Improving a Nanobody Against a Bacterial Ni/Fe Hydrogenase

The target is a bacterial protein annotated as a Ni/Fe hydrogenase, and the sequence used may be only one domain of it. Its binding site is acidic and centres on a strand running from V37 to D42. On one side lies a helix carrying I26, E27 and E30, and on the other a helix carrying V47, E48, Y49, L51 and D52, with L102 and Y103 nearby.

Target sequence: MNLPPTLIIGIGNPSRGDDALGPRCIERLEAMALPGVELLTDFQLQVEYALDLQGREQVIFIDAAASGPEPFLYGPVAAMEDVSYSSHALSPGALLHAYQKLYGEPPPACVMAIRGYGFELGEGLTEQAAGNLEAALAALTETMGCGSASGRQSS

Starting nanobody: QVQLAESGGGLVQAGGSLRLSCAASGRTFRAKATGWFRQAPGKERDFVAGIKSSGGSTYYADSVKGRFTITRDNYKNTLYLQMDSLKPEDTAVYYCKGRKLRSSGNYYETVWGQGTLVTVSS

This is the structural model for those sequences.
């Protein structure tokens, strides 16, 4: 059909070590040739991505996390007004909030936050981040492959 | 191979109008321009206007809403920005943003034009 029902957006700077986790994940998903999936990458979320959310059945944001659970944190995200933090970078929740103000209820959305460890310019992925990426890919494939699954993902 | 090229920038008096164009060269089905950004001296690149690649749905920064209009000509694969009621604060380099479809057919990479300067004199 015209619009792939699943949109996956990978965020990060491929030149800064484990900040490449988002874009690397997208490259790996591209190689899987998943039906019904559209893939995007950018260094950061931009407010005009609200236009890309229209008509989607689901949206998945993939980003690196410098702290938090290993190998990753994967879960739903809702529209949130971010009044507590600086407006230097747009969060997935803030993007959904912008969508909600313009168009009403946003599509269901999840964040895949893959744990990283080193973010130096010019470095490749750390060995442990590469392992976390593999775990994240397995989880993403199970989620999309399980379409109707209601259980928690195993890692 | 695929390039976005902006044109139509220049010097205009406050209250005047300009029309910017952004053409995608090369394989037209592999890239589409979808948005305009601008960068004033000493500032970060800011969003101006966007249009859904299928056309129809648009989104504007508050600072330009009602004065600027984004449109797309699908035959020419060209994105336009009509800028009316221009103010000195609109002075910036205007960049076209688009998406380049990789050979896989489902992965879009962000691409940018080189920019066109708009100067609005008081």
């Amino acid at each position: 059909m015209n619009l792939p029902p699943t949109l996956i957006i990978g965020i990060g700077n491929p030149s800064r070590g484990d900040d490449a986790l988002g874009p690397r994940c997208i490259e790996r998903l591209e190689a899987m040739a998943l039906p019904g999936v559209e893939l995007l990458t950018d260094f950061q979320l931009q407010v005009e991505y609200a236009l890309d959310l229209q008509g989607r059945e689901q949206v998945i944001f993939i980003d690196a996390a410098a702290s938090g659970p290993e190998p990753f944190l994967y879960g739903p995200v809702a529209a949130m007004e971010d009044v507590s933090y600086s407006s230097h970078a747009l969060s997935p929740g803030a993007l959904l909030h912008a969508y909600q103000k313009l168009y009403g209820e946003p599509p269901p959305a999840c964040v895949m936050a893959i744990r990283g460890y080193g973010f130096e310019l010019g470095e490749g992925l750390t060995e442990q981040a590469a392992g976390n990426l593999e775990a994240a890919l397995a989880a993403l494939t199970e989620t999309m492959g399980c379409g109707s699954a209601s259980g928690r993902q195993s890692s | 191979q695929v390039q976005l090229a902006e044109s139509g920038g220049g010097l205009v008096q406050a209250g005047g109008s300009l029309r910017l164009s952004c053409a995608a060269s090369g394989r037209t089905f592999r890239a589409k321009a979808t948005g305009w950004f601008r960068q004033a001296p000493g500032k970060e690149r800011d969003f101006v206007a966007g249009i859904k690649s299928s056309g129809g749905s648009t989104y504007y920064a508050d600072s330009v809403k009602g004065r600027f209009t984004i449109t797309r000509d699908n035959y020419k694969n060209t994105l336009y920005l009509q800028m009316d009621s221009l103010k000195p604060e609109d002075t910036a380099v205007y960049y076209c943003k688009g998406r380049k479809l990789r050979s896989s057919g489902n992965y879009y990479e962000t691409v940018w034009g080189q920019g066109t300067l708009v100067t609005v004199s008081s």

Numbering is sequential along each chain and follows no antibody scheme. All structures and outcomes here are computed, with a prediction in place of an assay deciding each result. Every trial makes its swaps in the nanobody on the baseline, the best design so far.

Trial 1. The swap T110P replaces a CDR3 threonine that hydrogen-bonds to the backbone of target T41. As far as predicted binding goes, it is beneficial, and P110 enters the baseline. The proline packs against target D42, while binder K97 gains a hydrogen bond to target Y49 and binder R99 loses its packing on target L40. The rigid ring may steady the loop enough to repay the lost bond.

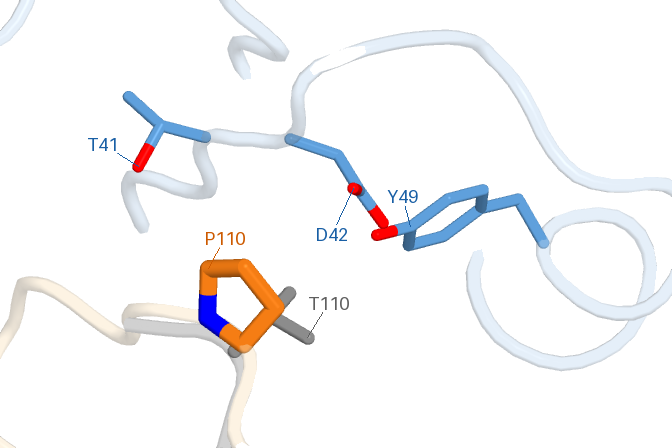
T110P beside target T41, D42 and Y49, with the old side chain gray, the new one orange and target residues blue. Dashes in these pictures mark polar contacts in a single prediction; the description keeps to bonds found in a majority of the models.

Trial 2. The swaps are G50M, Y59L, R102H and N106W. In CDR2, G50 grazes target L51, and Y59 rests on target V47, L51 and L102. In CDR3, R102 forms a salt bridge with target E30, and N106 pairs its backbone with target L39. What happens to predicted binding is that it goes down sharply, so the baseline stands. No reliable complex emerges. Crowding by methionine is plausible, but the four swaps cannot be separated.

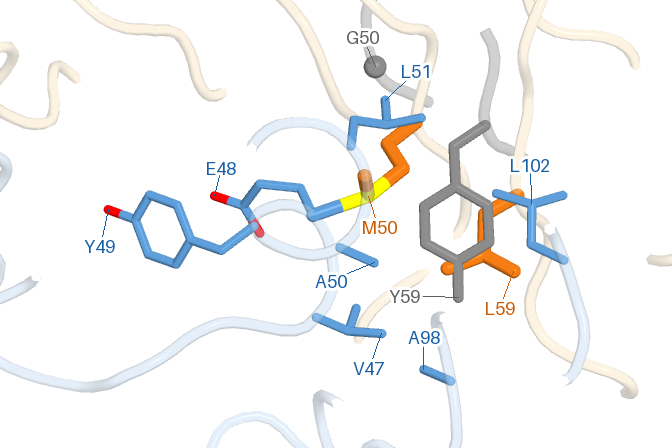
Y59L and G50M near target V47, E48, L51 and L102.

Trial 3. Here I51A, K97R, S104T and Y108L come together. Binder I51 brushes target L51, K97 bridges target D42 and E48, S104 hydrogen-bonds to target E30, and Y108 lies on target E38 and L40. For this set, predicted binding is far lower, and the swaps are dropped. The model cannot place the nanobody with confidence, leaving no contacts to identify the cause.

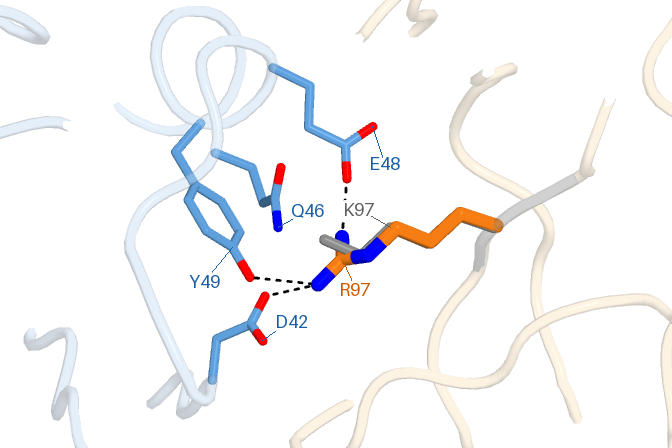
K97R among target D42, Q46, E48 and Y49.

Trial 4. The swaps are R30S, K52R and Y107R. Binder R30 has no steady contact, K52 skims target L51 and Q54, and Y107 covers target I26, E27, E30, L39 and T41. As far as predicted binding goes, the set is about neutral, and the baseline is unchanged. R52 hydrogen-bonds to the backbone of target Q54. R107 gives up packing on target E27 and T41, but keeps a hydrogen bond to T41 and adds a salt bridge to E30. Arginine's long stem and charged tip appear able to stand in for the ring.

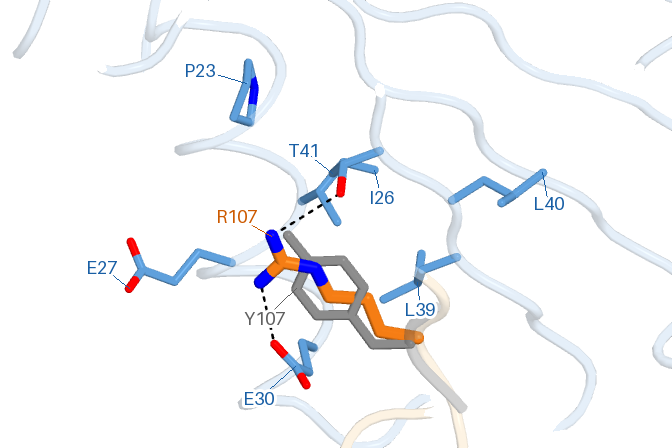
Y107R beside target I26, E27, E30, L39 and T41.

Trial 5. The single swap R99H replaces the CDR3 arginine that forms a salt bridge with target D52. What happens to predicted binding is that it goes down, and arginine stays. Histidine packs on and hydrogen-bonds to target Y49, but the bridge disappears and binder Y108 loses its packing on target L40. A short, polar ring may fit this partly hydrophobic spot poorly.

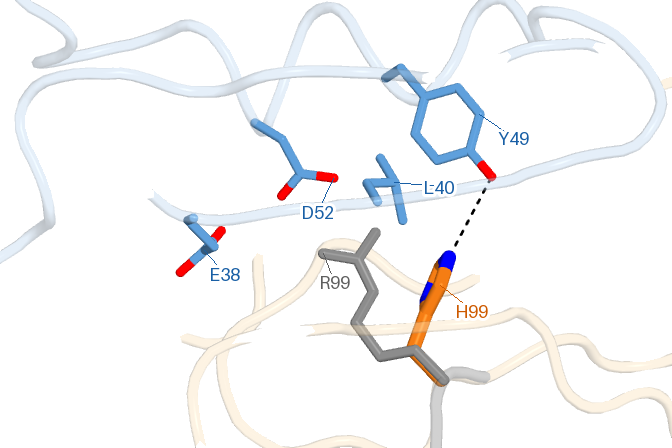
R99H near target E38, L40, Y49 and D52.

Trial 6. The swap Y108V replaces a tyrosine whose ring lies on target E38 and L40 and whose backbone pairs with target L39 and T41. For Y108V, predicted binding is much lower, so it is discarded. The backbone hydrogen bonds survive, but valine loses both packing contacts. Strand pairing alone seems insufficient without a large side chain covering the strand.

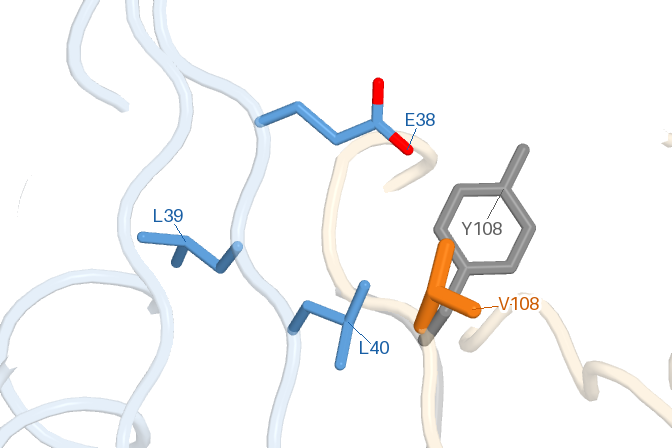
Y108V over target E38, L39 and L40.

Trial 7. The swap R99G again replaces the partner of target D52. As far as predicted binding goes, it is strongly detrimental, and the baseline holds. The model finds no dependable pose. Glycine probably leaves a gap beside target L40 and Y49, and may also loosen CDR3.

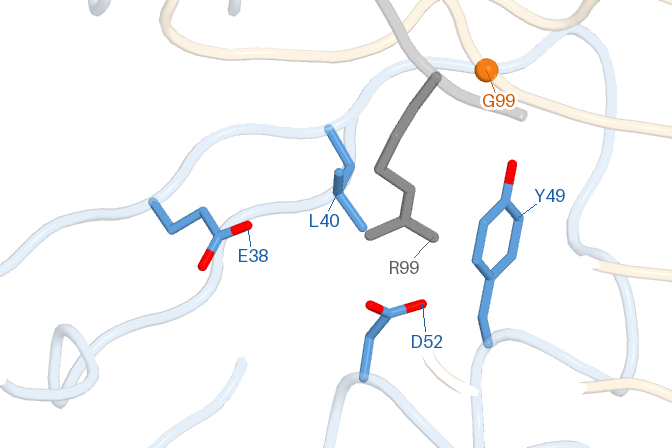
R99G near target L40, Y49 and D52.

Trial 8. The swaps R99P, K100V and R102L all fall in CDR3. R99 bridges target D52, K100 has no steady partner, and R102 bridges target E30. What happens to predicted binding is that it drops steeply, and none is kept. No confident complex forms. Removing three positive charges opposite an acidic surface could be responsible, as could proline's constraint on the backbone.

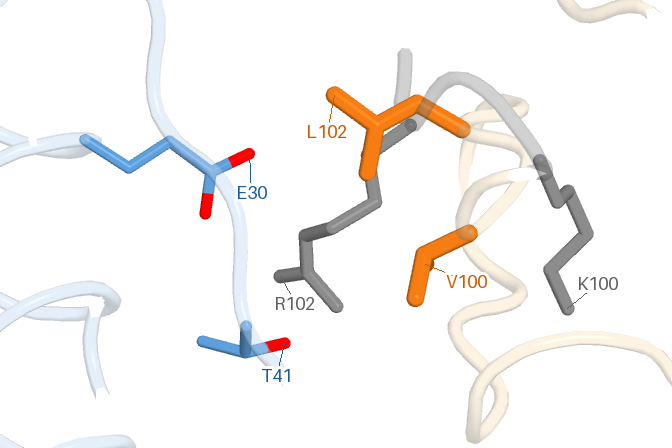
R102L and K100V near target E30 and T41, with the variant laid onto the earlier design's pose.

Trial 9. The swaps are Y59Q, K97D and P110A. Y59 covers target V47, L51 and L102, K97 binds target D42, E48 and Y49, and P110 rests on target D42. For this trio, predicted binding is far lower, and the baseline remains. The pose becomes uncertain. An aspartate facing two target carboxylates is the likeliest culprit, though it is not tested alone.

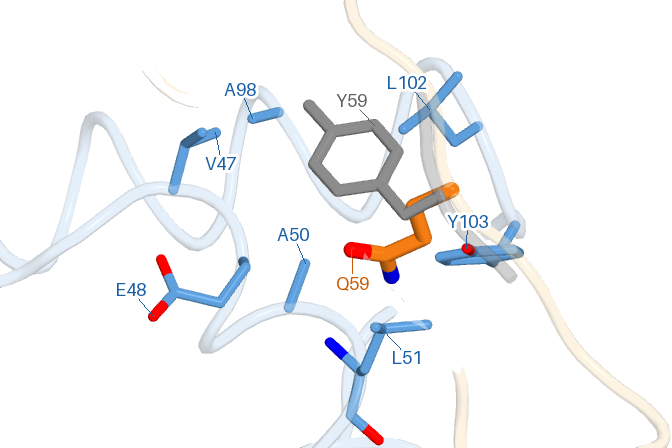
Y59Q near target V47, L51, L102 and Y103, with the variant laid onto the earlier design's pose.

Trial 10. This trial combines K52R, Y59L and Y107R. K52 lightly touches target L51 and Q54, Y59 sits on the target's hydrophobic patch around L51, and Y107 spans target I26 to T41 across helix and strand. As far as predicted binding goes, the combination is beneficial, and all three join the baseline. Leucine keeps the contacts with target V47, L51 and L102, both arginines bind as in trial 4, and binder N106 gains a hydrogen bond to the backbone of target E30. Leucine may suit the patch better, but this design also differs from trial 4 in retaining R30, so the credit is uncertain.

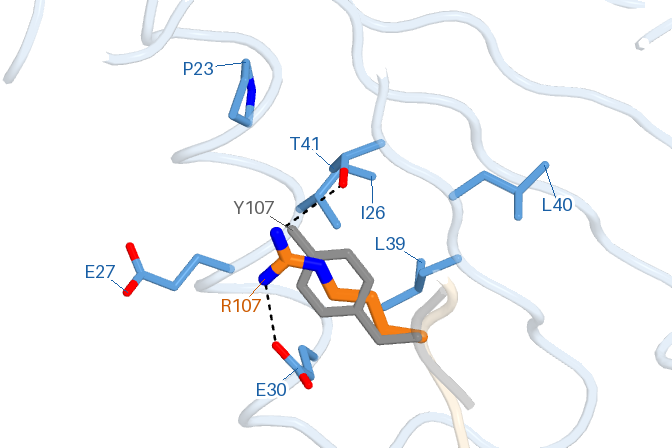
Y107R against target I26, E30, L39 and T41.

Trial 11. The swap G50V adds a side chain where CDR2 only just meets target L51. What happens to predicted binding is that it falls a long way, so glycine stays. Valine packs on target E48 and L51, but hydrogen bonds vanish from binder S57 to target Q54, binder T58 to target Y103, and binder N106 to target E30. The branched side chain probably wedges the surfaces apart, so added local contact costs fit elsewhere.

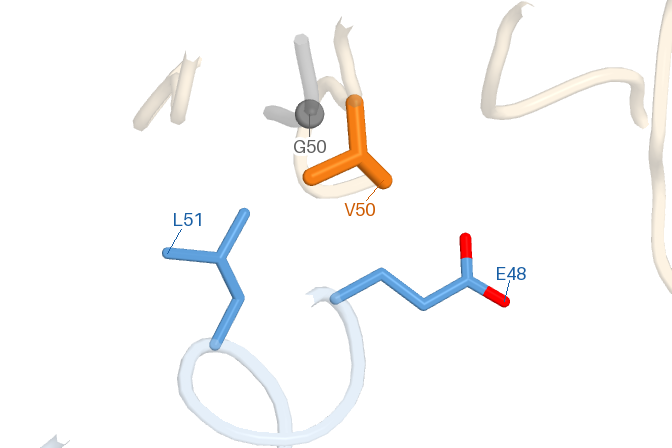
G50V beside target E48 and L51.

Trial 12. The swaps are G50A, L59Y and R99K. G50 is close to target L51, L59 covers target V47, L51 and L102, and R99 pairs with target D52. For these swaps, predicted binding is roughly steady, and the baseline is retained. Alanine touches target E48, tyrosine covers the same patch, and lysine preserves the salt bridge, though binder T58 loses its bond to target Y103. A methyl group seems tolerable at position 50, at least in this company.

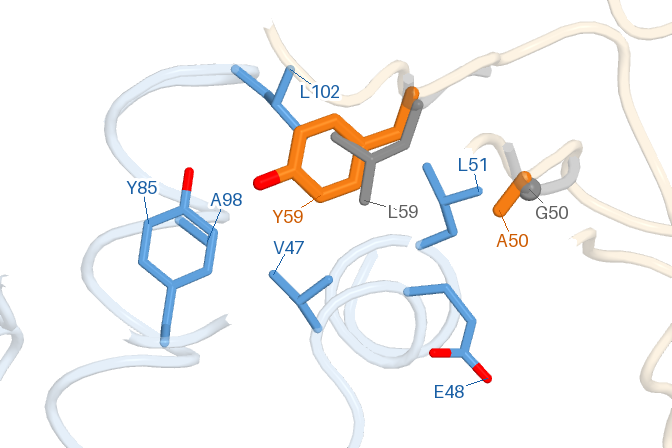
L59Y and G50A near target V47, E48, L51 and L102.

Trial 13. The swaps are R30S and A31G in CDR1, S53W in CDR2, and R99L. Of the old residues, only R99 has a steady contact, its bridge to target D52. As far as predicted binding goes, the set is beneficial, and all four are carried forward. L99 packs on target L40 and Y49, while the other three still make no steady contact. Binder K32 now packs on target D52 and bridges target E38, although it approaches the like charge of target R56. Binder R52 and T58 each lose a hydrogen bond. Hydrophobic filling at 99, with K32 serving the nearby acids, may explain the gain, but no swap is isolated.

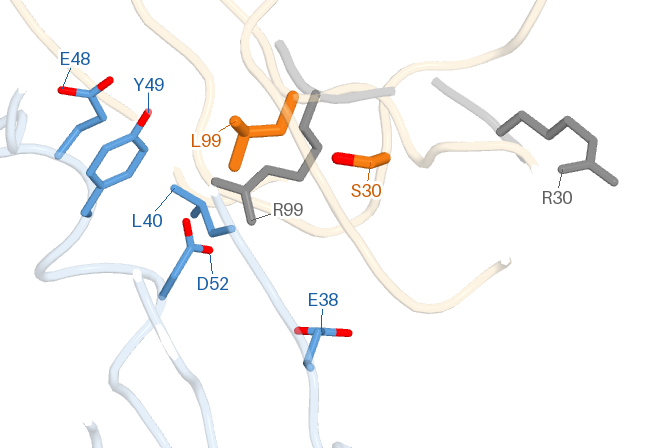
R99L and R30S, with target E38, L40, E48, Y49 and D52.

Trial 14. The swaps are T58I, K97R, N106W and R107K. T58 grazes target L51 and L102, K97 bridges target D42 and E48, N106 and R107 both engage target E30, and R107 also hydrogen-bonds to target T41. What happens to predicted binding is that it goes down greatly, and the set is rejected. R97 keeps both bridges, but W106 and the unchanged binder R102 lose target E30, and K107 loses the bond to T41. The thinner network around E30 is a likely cause.

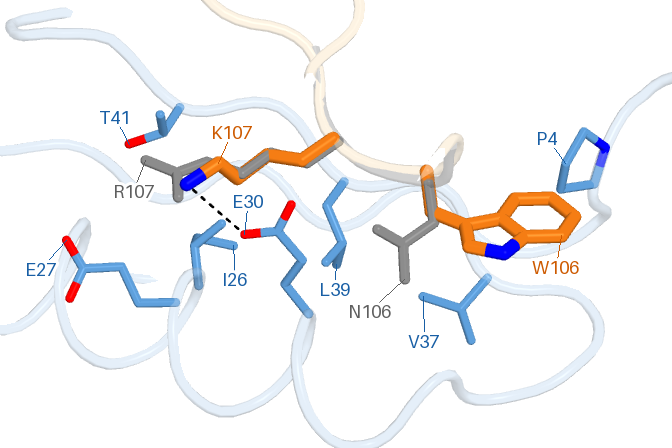
R107K and N106W near target I26, E30, V37, L39 and T41.

Trial 15. The swaps I51M, T58V and E109Y alter peripheral residues. I51 and T58 brush target L51, T58 also brushes target L102, and E109 skims target T41. For this group, predicted binding is about steady, so the baseline stays. The new side chains remain marginal, which may explain the tolerance, although binder L59 loses its packing on target L51 and binder N106 lets go of target E30.

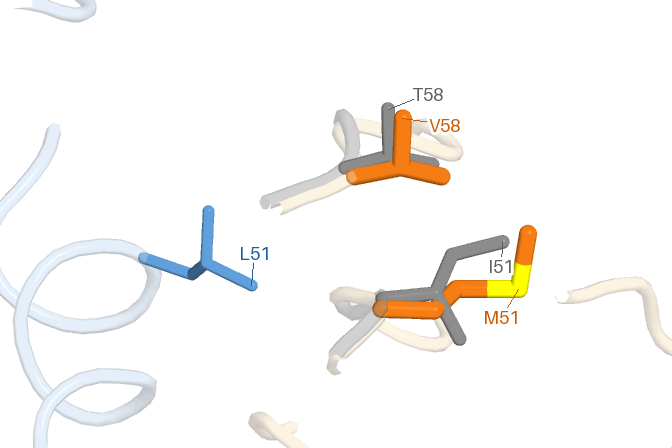
T58V and I51M near target L51.

Trial 16. The swaps are A33I, S57G and L99I. In CDR1, A33 packs on target E48 and L51, and its backbone hydrogen-bonds to target D52. S57 hydrogen-bonds to target Y103, and L99 rests on target L40 and Y49. As far as predicted binding goes, the set is highly detrimental and is not kept. I99 retains both contacts, but I33 and G57 lose their hydrogen bonds, and binder K32 no longer packs on target D52. Extra bulk at 33 may displace CDR1, though the other swaps could contribute.

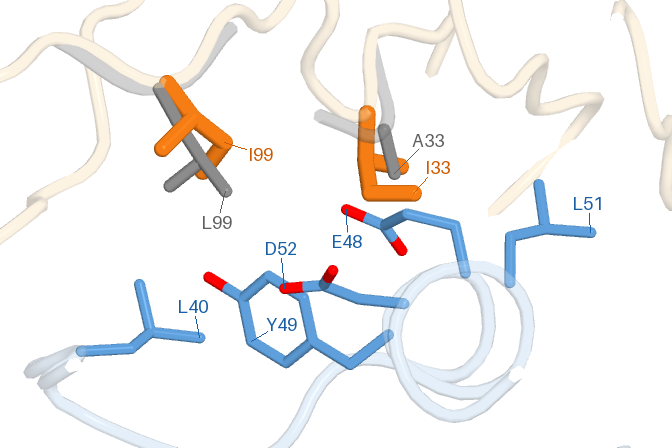
A33I and L99I among target L40, E48, Y49, L51 and D52.

The best design is that of trial 13, which carries R30S, A31G, K52R, S53W, Y59L, R99L, Y107R and T110P. Its modelled interface is confident, and it is predicted to bind far better than the starting nanobody.

Final nanobody: QVQLAESGGGLVQAGGSLRLSCAASGRTFSGKATGWFRQAPGKERDFVAGIRWSGGSTLYADSVKGRFTITRDNYKNTLYLQMDSLKPEDTAVYYCKGLKLRSSGNRYEPVWGQGTLVTVSS

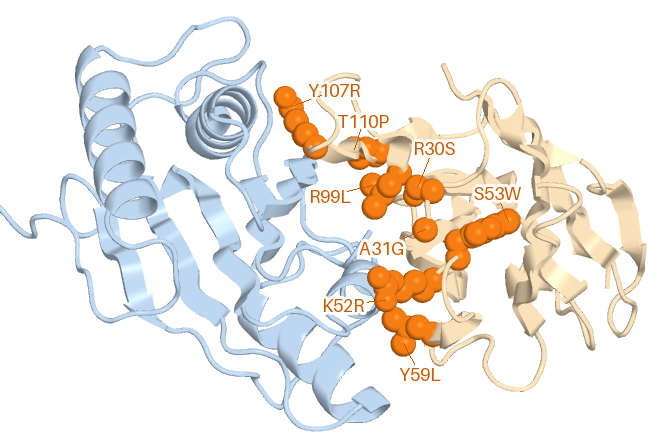
The final complex, with the target pale blue, the binder pale orange and side chains that differ from the start as orange spheres.

Against this target, the predictions favor a CDR3 that pairs with the strand at L39 and T41 through binder positions 106 and 108, with tyrosine at 108 and proline at 110. They favor positive side chains facing the acids: binder K97 at target D42 and E48, binder R102 and R107 at target E30, binder K32 at target E38, and binder R52 at target D52. Binder S104 and N106 add hydrogen bonds around target E30.

The favored packing comes from framework F37 and F47 against target Q46, V47 and E48, and from leucine or tyrosine at binder 59 against target V47, L51 and L102. Binder 99 suits either a leucine on target L40 and Y49 or a long basic side chain reaching target D52.

The clearest things to avoid, each predicted from a single swap, are valine at binder 50 or 108 and glycine or histidine at 99. Combined swaps suggest, less firmly, keeping binder 33 small, keeping acid away from binder 97, and preserving the network around target E30.